User: Which surface of elicitin from Lagenidium giganteum does this nanobody cover?

Target: MKLSVVTFAAIGLMASGIHAWSEEPCVFFERNKITRALTKLWGNSDVVACSNDSGYDITTASAGPTDEQLRNMCELDACKRVIKFIVSKDLPDCVFTTPSGVAKNMKGEAADFGPTCDALK

Starting binder: QVQLQESGGGLVQPGGSLRLSCAASGDISNILAMGWYRQSPGKQRELVATIINGEGTYHVYSVKGRFTISRENAKNAWYLQMNSLKPEDTGVYYCHAFLDVNRHSWGQGTQVTVSS

Predicted complex (target, then binder):
Amino acid sequence: MKLSVVTFAAIGLMASGIHAWSEEPCVFFERNKITRALTKLWGNSDVVACSNDSGYDITTASAGPTDEQLRNMCELDACKRVIKFIVSKDLPDCVFTTPSGVAKNMKGEAADFGPTCDALK
Amino acid sequence: QVQLQESGGGLVQPGGSLRLSCAASGDISNILAMGWYRQSPGKQRELVATIINGEGTYHVYSVKGRFTISRENAKNAWYLQMNSLKPEDTGVYYCHAFLDVNRHSWGQGTQVTVSS
């Protein structure tokens, strides 16, 4: 089956030095931890500054940033501080569903931000 | 479960005002944030304003100074006062309750149309 081959290839690549993030849904305690972190972000002044200055509101957007928004975020100290805060919370590696219905791994997306910004240089 | 009922949408001229209302019922004790989203034609649903329990309020930049979210605890209701309305504010406005990252409640939506 094509899925089995893709799964093996993806696992093999990730085991070779590329980190794979979980696609499993967050369980109750994981959701509680992420929920508490998110409530701190909505009122956070760096989140407000990042959203205003990049054009991408990381707490409310239903989709990922455009290429231009992402490049802007990579250059903004407020955005970098928000990402550093999220990384520091050591959130669980799991998937939750945003209000717009988008599946998101908050730990993985925050951890990948720095490398993504480096690749855009 | 939390049930949400919106009211107050309509047609208004640019510069006009509307007040949206949201009434909540059901298991409302666990609501952590309450707010309003909107969906403009051809776009995804996006946050407009929210009240975060224990933290305060947040308004997105495009509506700051024009819109005000408020709550009335005695009625389990929250409101969006919309002043100085622009054609860009046209869309369906949804009342929203956040219980945790996987548990959201939505109203049915109320149409706001800003047109001369």
């Amino acid at each position: 089956m094509k899925l089995s081959v893709v799964t093996f290839a993806a696992i093999g690549l990730m085991a070779s030095g590329i980190h794979a993030w979980s696609e499993e849904p967050c369980v109750f305690f994981e959701r509680n931890k992420i929920t508490r972190a998110l409530t701190k972000l909505w009122g956070n002044s760096d989140v407000v500054a990042c959203s205003n200055d990049s054009g991408y509101d990381i707490t409310t957007a239903s989709a990922g940033p455009t290429d231009e928004q992402l490049r802007n975020m990579c250059e903004l100290d407020a955005c970098k501080r928000v990402i550093k805060f999220i990384v520091s919370k050591d959130l669980p590696d799991c998937v939750f569903t945003t209000p717009s219905g988008v599946a998101k791994n908050m730990k993985g997306e925050a951890a990948d931000f720095g490398p993504t910004c480096d690749a855009l240089k | 479960q939390v049930q949400l009922q919106e009211s107050g949408g309509g047609l208004v001229q640019p510069g006009g005002s509307l007040r949206l209302s949201c009434a909540a019922s059901g298991d409302i004790s666990n609501i952590l944030a309450m707010g309003w989203y909107r969906q403009s034609p051809g776009k995804q649903r996006e946050l407009v304003a929210t009240i975060i329990n224990g933290e305060g309020t947040y308004h997105v930049y495009s509506v700051k100074g024009r819109f005000t979210i408020s709550r009335e605890n005695a009625k389990n209701a929250w409101y969006l006062q919309m002043n100085s309305l622009k054609p860009e504010d046209t869309g369906v406005y949804y009342c929203h309750a956040f219980l945790d990252v996987n548990r959201h409640s939505w109203g049915q939506g109320t149409q706001v149309t800003v047109s001369s």

Model: It covers a helical face bearing target Thr35, Thr39 and Trp42, along with nearby patches around target Thr60 and Pro99. Numbering is sequential along each chain, with no antibody scheme. All structures and binding effects here are inferred by computation, not measured. Each round edits the best binder so far, called the reference.

User: What happens with F98I, D100E and V101D?

Model: These CDR3 edits are predicted to be damaging and are dropped. In the reference, binder Phe98 lies against target Thr35, Thr39 and Trp42, binder Asp100 meets target Thr35, and binder Val101 nestles against target Ile34, Leu38 and Phe96. The variant cannot be placed reliably. Burying a charge among those nonpolar groups may be costly, though no edit is isolated.

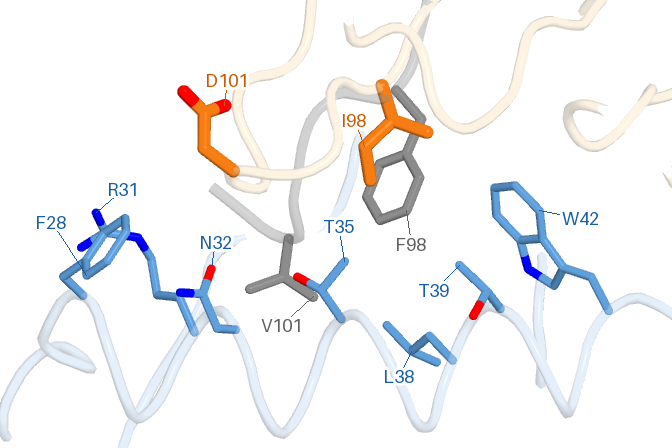
V101D and F98I overlaid on the reference pose near target Thr35, Leu38 and Trp42, with old side chains gray, new ones orange and target residues blue. Only one of the repeated predictions is pictured each time, with dashes for its possible hydrogen bonds; the text goes by what most predictions agree on, which may be fewer bonds.

User: And Y58H alone?

Model: It scores above the start and becomes the reference. This CDR2 side chain moves from target Val48 to Gly43 as the binder shifts. Binder His96 gains contact with target Trp42, and binder Trp106 with target Thr60. Removing tyrosine's longer, hydroxyl-tipped ring may let the binder settle better.

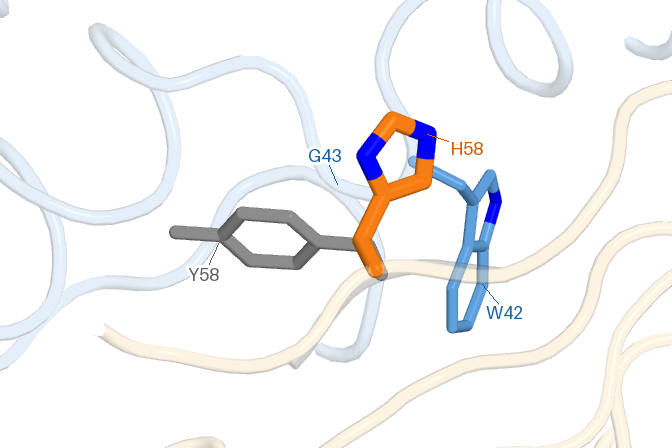
Y58H near target Trp42 and Gly43, with the old binder overlaid on the new pose.

User: How do H96F, F98T and N102P fare?

Model: They score far below the reference, which stays. Before the edits, binder His96 and Phe98 both touch target Trp42, while binder Asn102 hydrogen-bonds to target Arg31 and the Thr97 backbone. No dependable pose emerges afterward. Threonine offers much less surface than phenylalanine, and proline constrains the backbone, so either could unsettle CDR3.

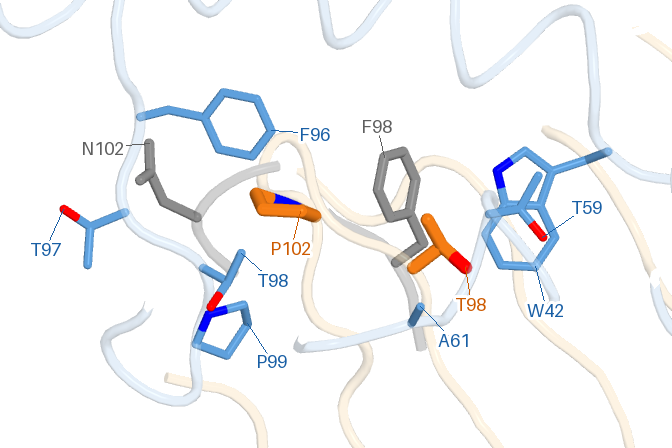
N102P and F98T overlaid on the reference pose near target Trp42, Thr97 and Pro99.

User: What about H96G with N102H?

Model: By the model, this variant is far less likely to bind. Glycine removes the side chain that meets target Trp42 and Thr60, and histidine replaces the amide bonded to target Arg31 and Thr97. The new contacts are uncertain, but a looser CDR3 base or crowding in the loop could be responsible.

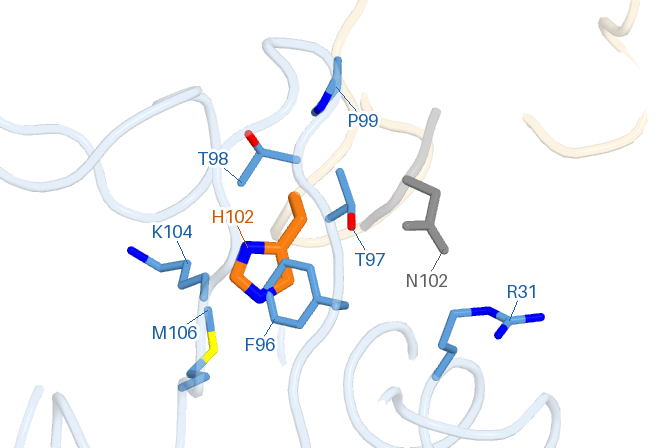
N102H overlaid on the reference pose near target Arg31, Thr97 and Pro99.

User: What do A33V and N102A do?

Model: The pair is predicted to be highly advantageous and is carried forward. Binder Val33 in CDR1 keeps alanine's contact with target Trp42, offering more nonpolar surface. Binder Ala102 gives up asparagine's hydrogen bonds and only grazes target Thr97 to Pro99. New hydrogen bonds join binder Tyr37 to target Trp42 and binder His58 to the target Gly43 backbone. Better seating around the tryptophan may outweigh the lost bonds, but neither edit can claim the gain alone.

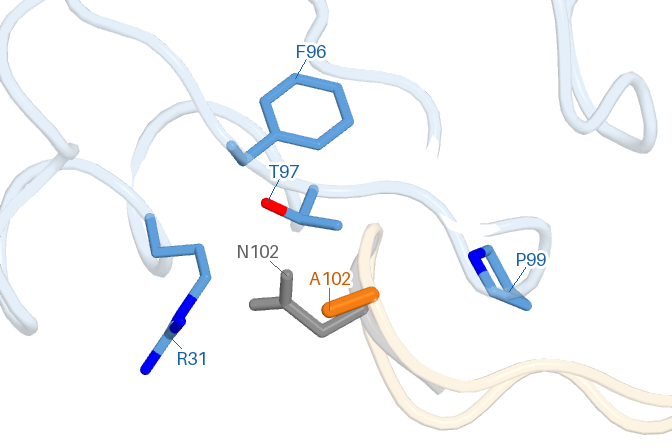
N102A beside target Arg31, Thr97 and Pro99.

User: How does a round with F98Y, D100N and V101S turn out?

Model: It scores far below the reference. The pose shifts, and binder Tyr98 only brushes target Thr35 and Thr97, whereas phenylalanine reaches target Leu38 and Trp42. Binder Asn100 and Ser101 make no lasting contact, so valine's nonpolar packing and its backbone hydrogen bond to target Thr35 disappear. Added polarity at binder positions 98 and 101 probably suits this patch poorly.

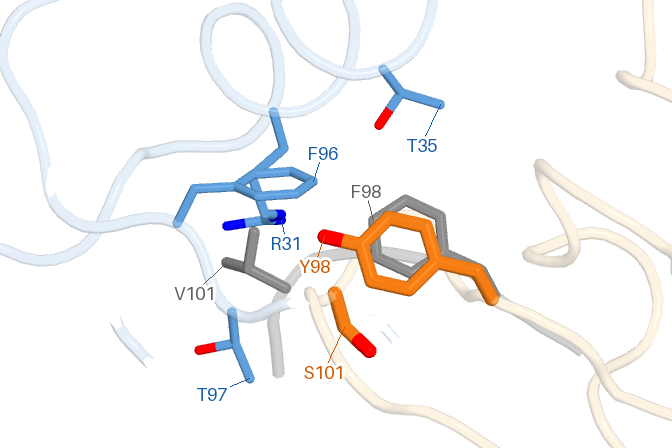
F98Y and V101S near target Thr35, Phe96 and Thr97, with the old binder overlaid on the new pose.

User: And N30S, T50S and H58F?

Model: The model makes this variant more likely to bind, so it becomes the reference. In CDR2, binder Ser50 keeps threonine's contact with target Trp42 and adds a hydrogen bond to its backbone. Binder Phe58 loses histidine's hydrogen bond but spans target Gly43 and Val48, a plausible seat for a nonpolar ring. Binder Glu55 also regains a salt bridge with target Lys40. Binder position 30 has no steady contact either way.

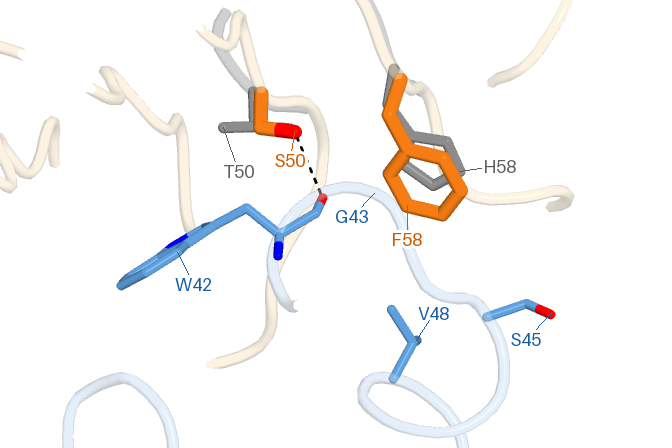
H58F and T50S beside target Trp42, Gly43 and Val48.

User: What follows from S50T, F98W and A102N?

Model: They are predicted to be severely damaging. In a shifted pose, binder Thr50 loses serine's hold on target Trp42, and binder Trp98 leaves the helix for target Pro99. Binder Asn102 makes only glancing contact, as alanine does, without recovering its earlier hydrogen bonds. The salt bridge to target Lys40 also goes. The combined extra bulk may displace the binder.

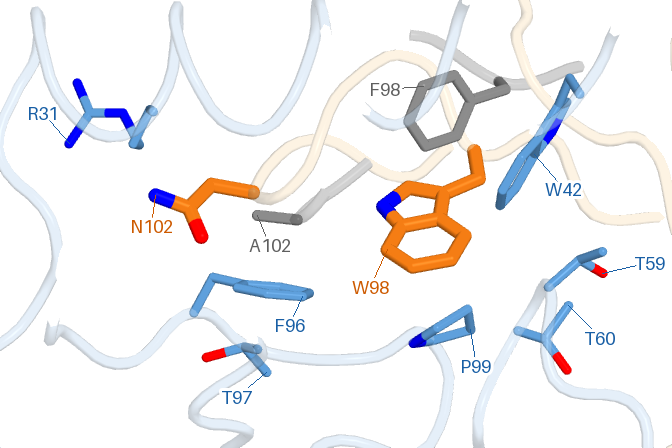
F98W and A102N near target Arg31, Trp42 and Pro99.

User: How about N53S with H104Q?

Model: This pair scores above the reference, and both edits are kept. In CDR3, binder His104 rests on target Pro99, whereas glutamine's flexible amide hydrogen-bonds to the target Thr59 backbone. Binder Glu46 gains a hydrogen bond to target Asn52. Binder position 53 has no stable contact before or after, though an indirect contribution remains possible.

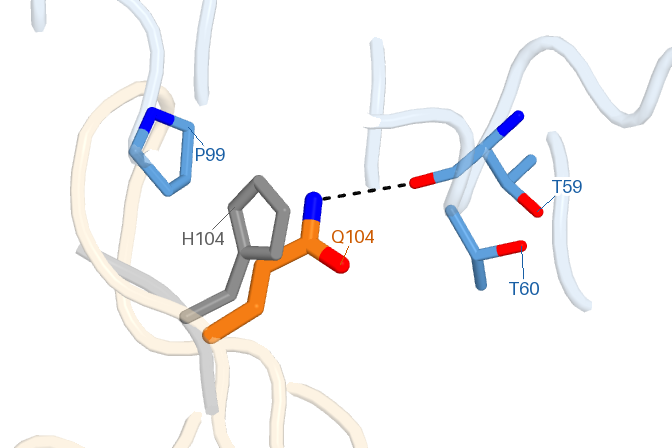
H104Q beside target Thr59, Thr60 and Pro99.

User: What is the effect of L32I and S50Y?

Model: Binding becomes less likely, by the model, and the reference stands. Binder Ile32 only skims target Thr39, where leucine sits snugly. Binder Tyr50 keeps the bond to the target Trp42 backbone and also reaches Gly43. Binder Gln104 gains hydrogen bonds, but the framework loses its bonds to target Ser51 and Asn52. The gains apparently fail to offset the losses.

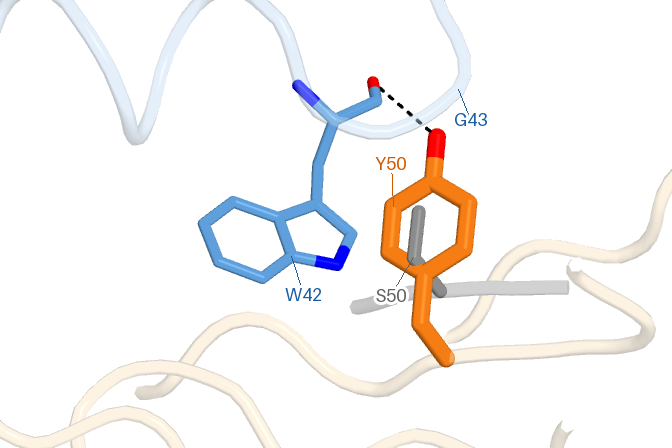
S50Y beside target Trp42 and Gly43.

User: And F58I with F98W?

Model: That combination scores below the reference. Binder Phe58 covers target Trp42, Gly43, Ser45 and Val48, of which isoleucine retains only Gly43. Binder Trp98 keeps phenylalanine's partners and adds target Leu38, but binder Tyr37 loses its bond to target Trp42. A branched side chain may cover this surface less well than a flat ring, although the new tryptophan could share the blame.

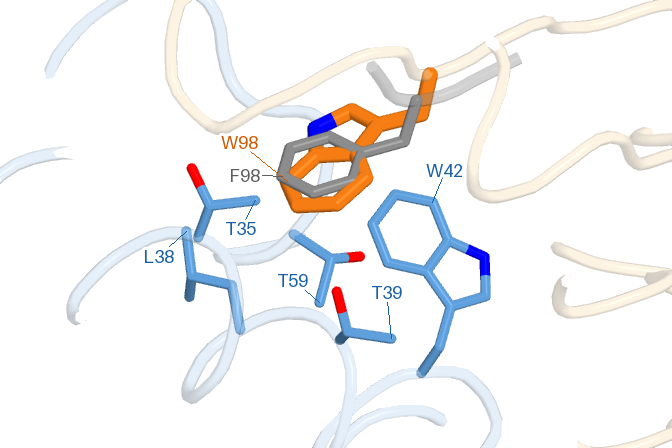
F98W among target Thr35, Leu38, Thr39 and Trp42.

User: What does F58H do by itself?

Model: It is predicted to be damaging, so phenylalanine stays. Histidine touches only target Gly43, giving up Trp42, Ser45 and Val48, and binder Ser50 loses its hold on target Trp42. This single edit supports phenylalanine over histidine, probably because its broader nonpolar face fits the helical surface better.

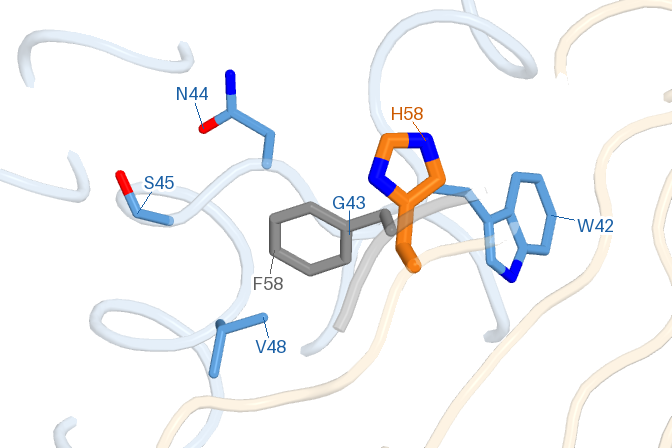
F58H near target Trp42, Gly43, Ser45 and Val48.

User: What comes of L32F and A102L?

Model: The model finds this variant far less likely to bind. In the reference, binder Leu32 leans on target Thr39, while binder Ala102 sits lightly beside target Thr97 to Pro99. Both replacements are larger and may crowd the interface, but without a trustworthy new pose the contacts cannot settle the cause.

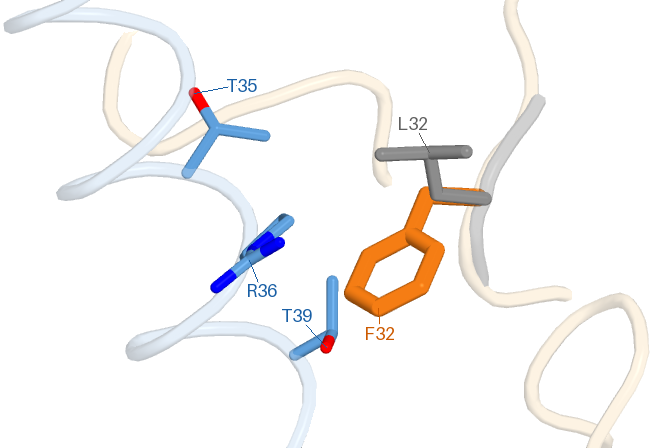
L32F overlaid on the reference pose near target Thr35, Arg36 and Thr39.

User: Where do E55A and F58Y land?

Model: They score far below the reference. Binder Ala55 cannot form glutamate's salt bridge with target Lys40. Binder Tyr58 retains target Gly43 and Val48 but loses Trp42 and Ser45. The missing charge and the added hydroxyl may both matter, and the latter would agree with tyrosine scoring below histidine earlier.

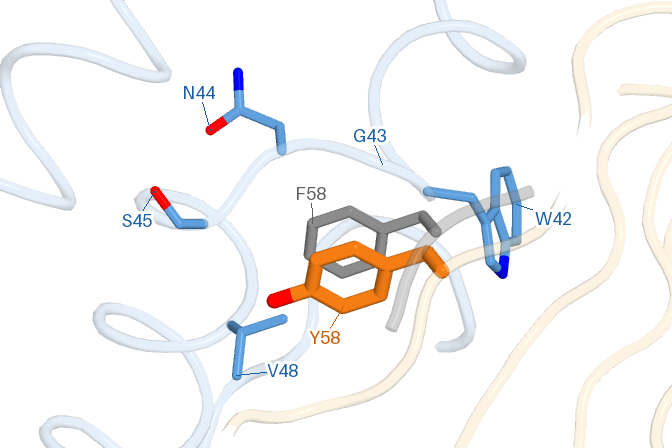
F58Y near target Trp42, Gly43, Ser45 and Val48.

User: How do H96K, D100E and V101T compare with the reference?

Model: Together they are predicted to be very damaging. Beforehand, binder His96 meets target Thr60, binder Asp100 meets target Thr35, and binder Val101 fits against target Ile34, Thr35 and Phe96. Afterward the binder has no reliable placement. Threonine resembles valine in shape but brings a hydroxyl to a largely nonpolar patch, which may hurt, as may the longer charged side chains.

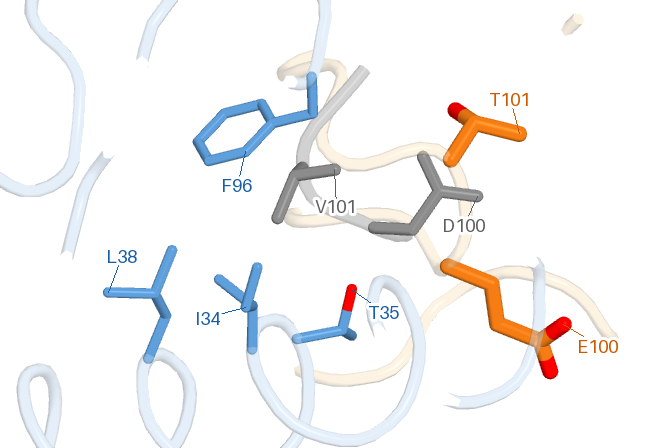
V101T and D100E overlaid on the reference pose near target Ile34, Thr35, Leu38 and Phe96.

User: And S50V with H96T?

Model: This round scores far below the reference. Binder Val50 still touches target Trp42 but lacks serine's hydroxyl for bonding to its backbone, and binder Thr96 loses histidine's contact with target Thr60. Further along CDR3, binder Asp100 leaves target Thr35, and binder Val101 loses its backbone hydrogen bond there. Either edit could loosen the fit.

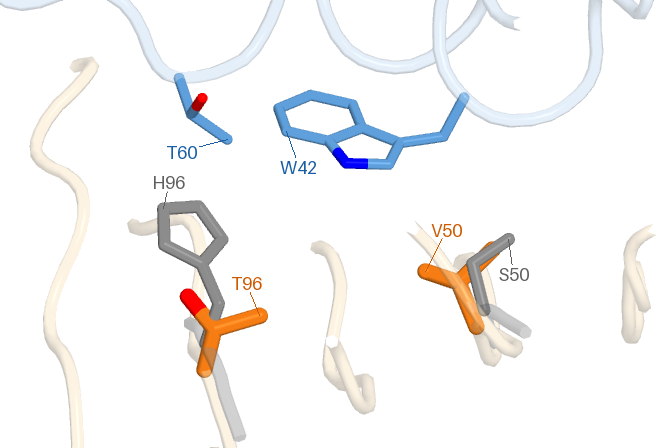
S50V and H96T near target Trp42 and Thr60.

User: Which design is best overall, and what does this target want from a binder?

Model: The best carries N30S, A33V, T50S, N53S, Y58F, N102A and H104Q. It scores far above the start, and its interface is predicted with confidence.

Final binder: QVQLQESGGGLVQPGGSLRLSCAASGDISSILVMGWYRQSPGKQRELVASIISGEGTFHVYSVKGRFTISRENAKNAWYLQMNSLKPEDTGVYYCHAFLDVARQSWGQGTQVTVSS

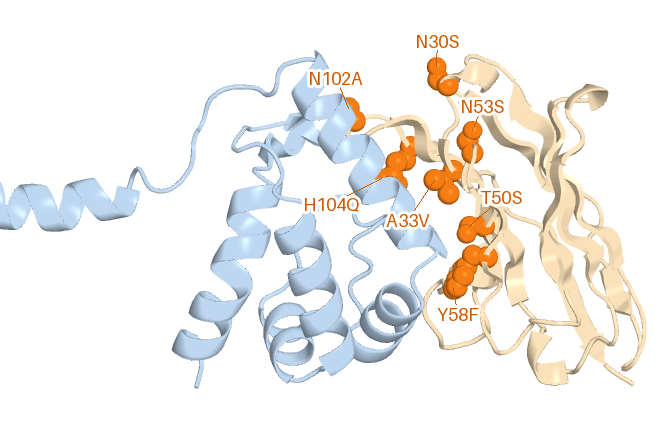
The whole final complex, with the target pale blue, the binder pale orange and side chains that differ from the start as orange spheres.

The predictions favor surrounding target Trp42 with nonpolar side chains, notably binder Val33, Phe58 and Phe98, while binder Val101 covers target Ile34 and Phe96 and binder His96 rests on target Thr60. They also favor well-placed polar partners: hydroxyls at binder Tyr37 and Ser50 for target Trp42, an acid at binder position 55 for target Lys40, and an amide at binder position 104 for the target Thr59 backbone. Binder position 102 seems best kept small.

They disfavor polar or charged side chains at binder position 101, extra bulk at 32 and 102, and replacing His96 or Phe98. Only binder position 58 is edited alone, so the other preferences are inferred from combinations.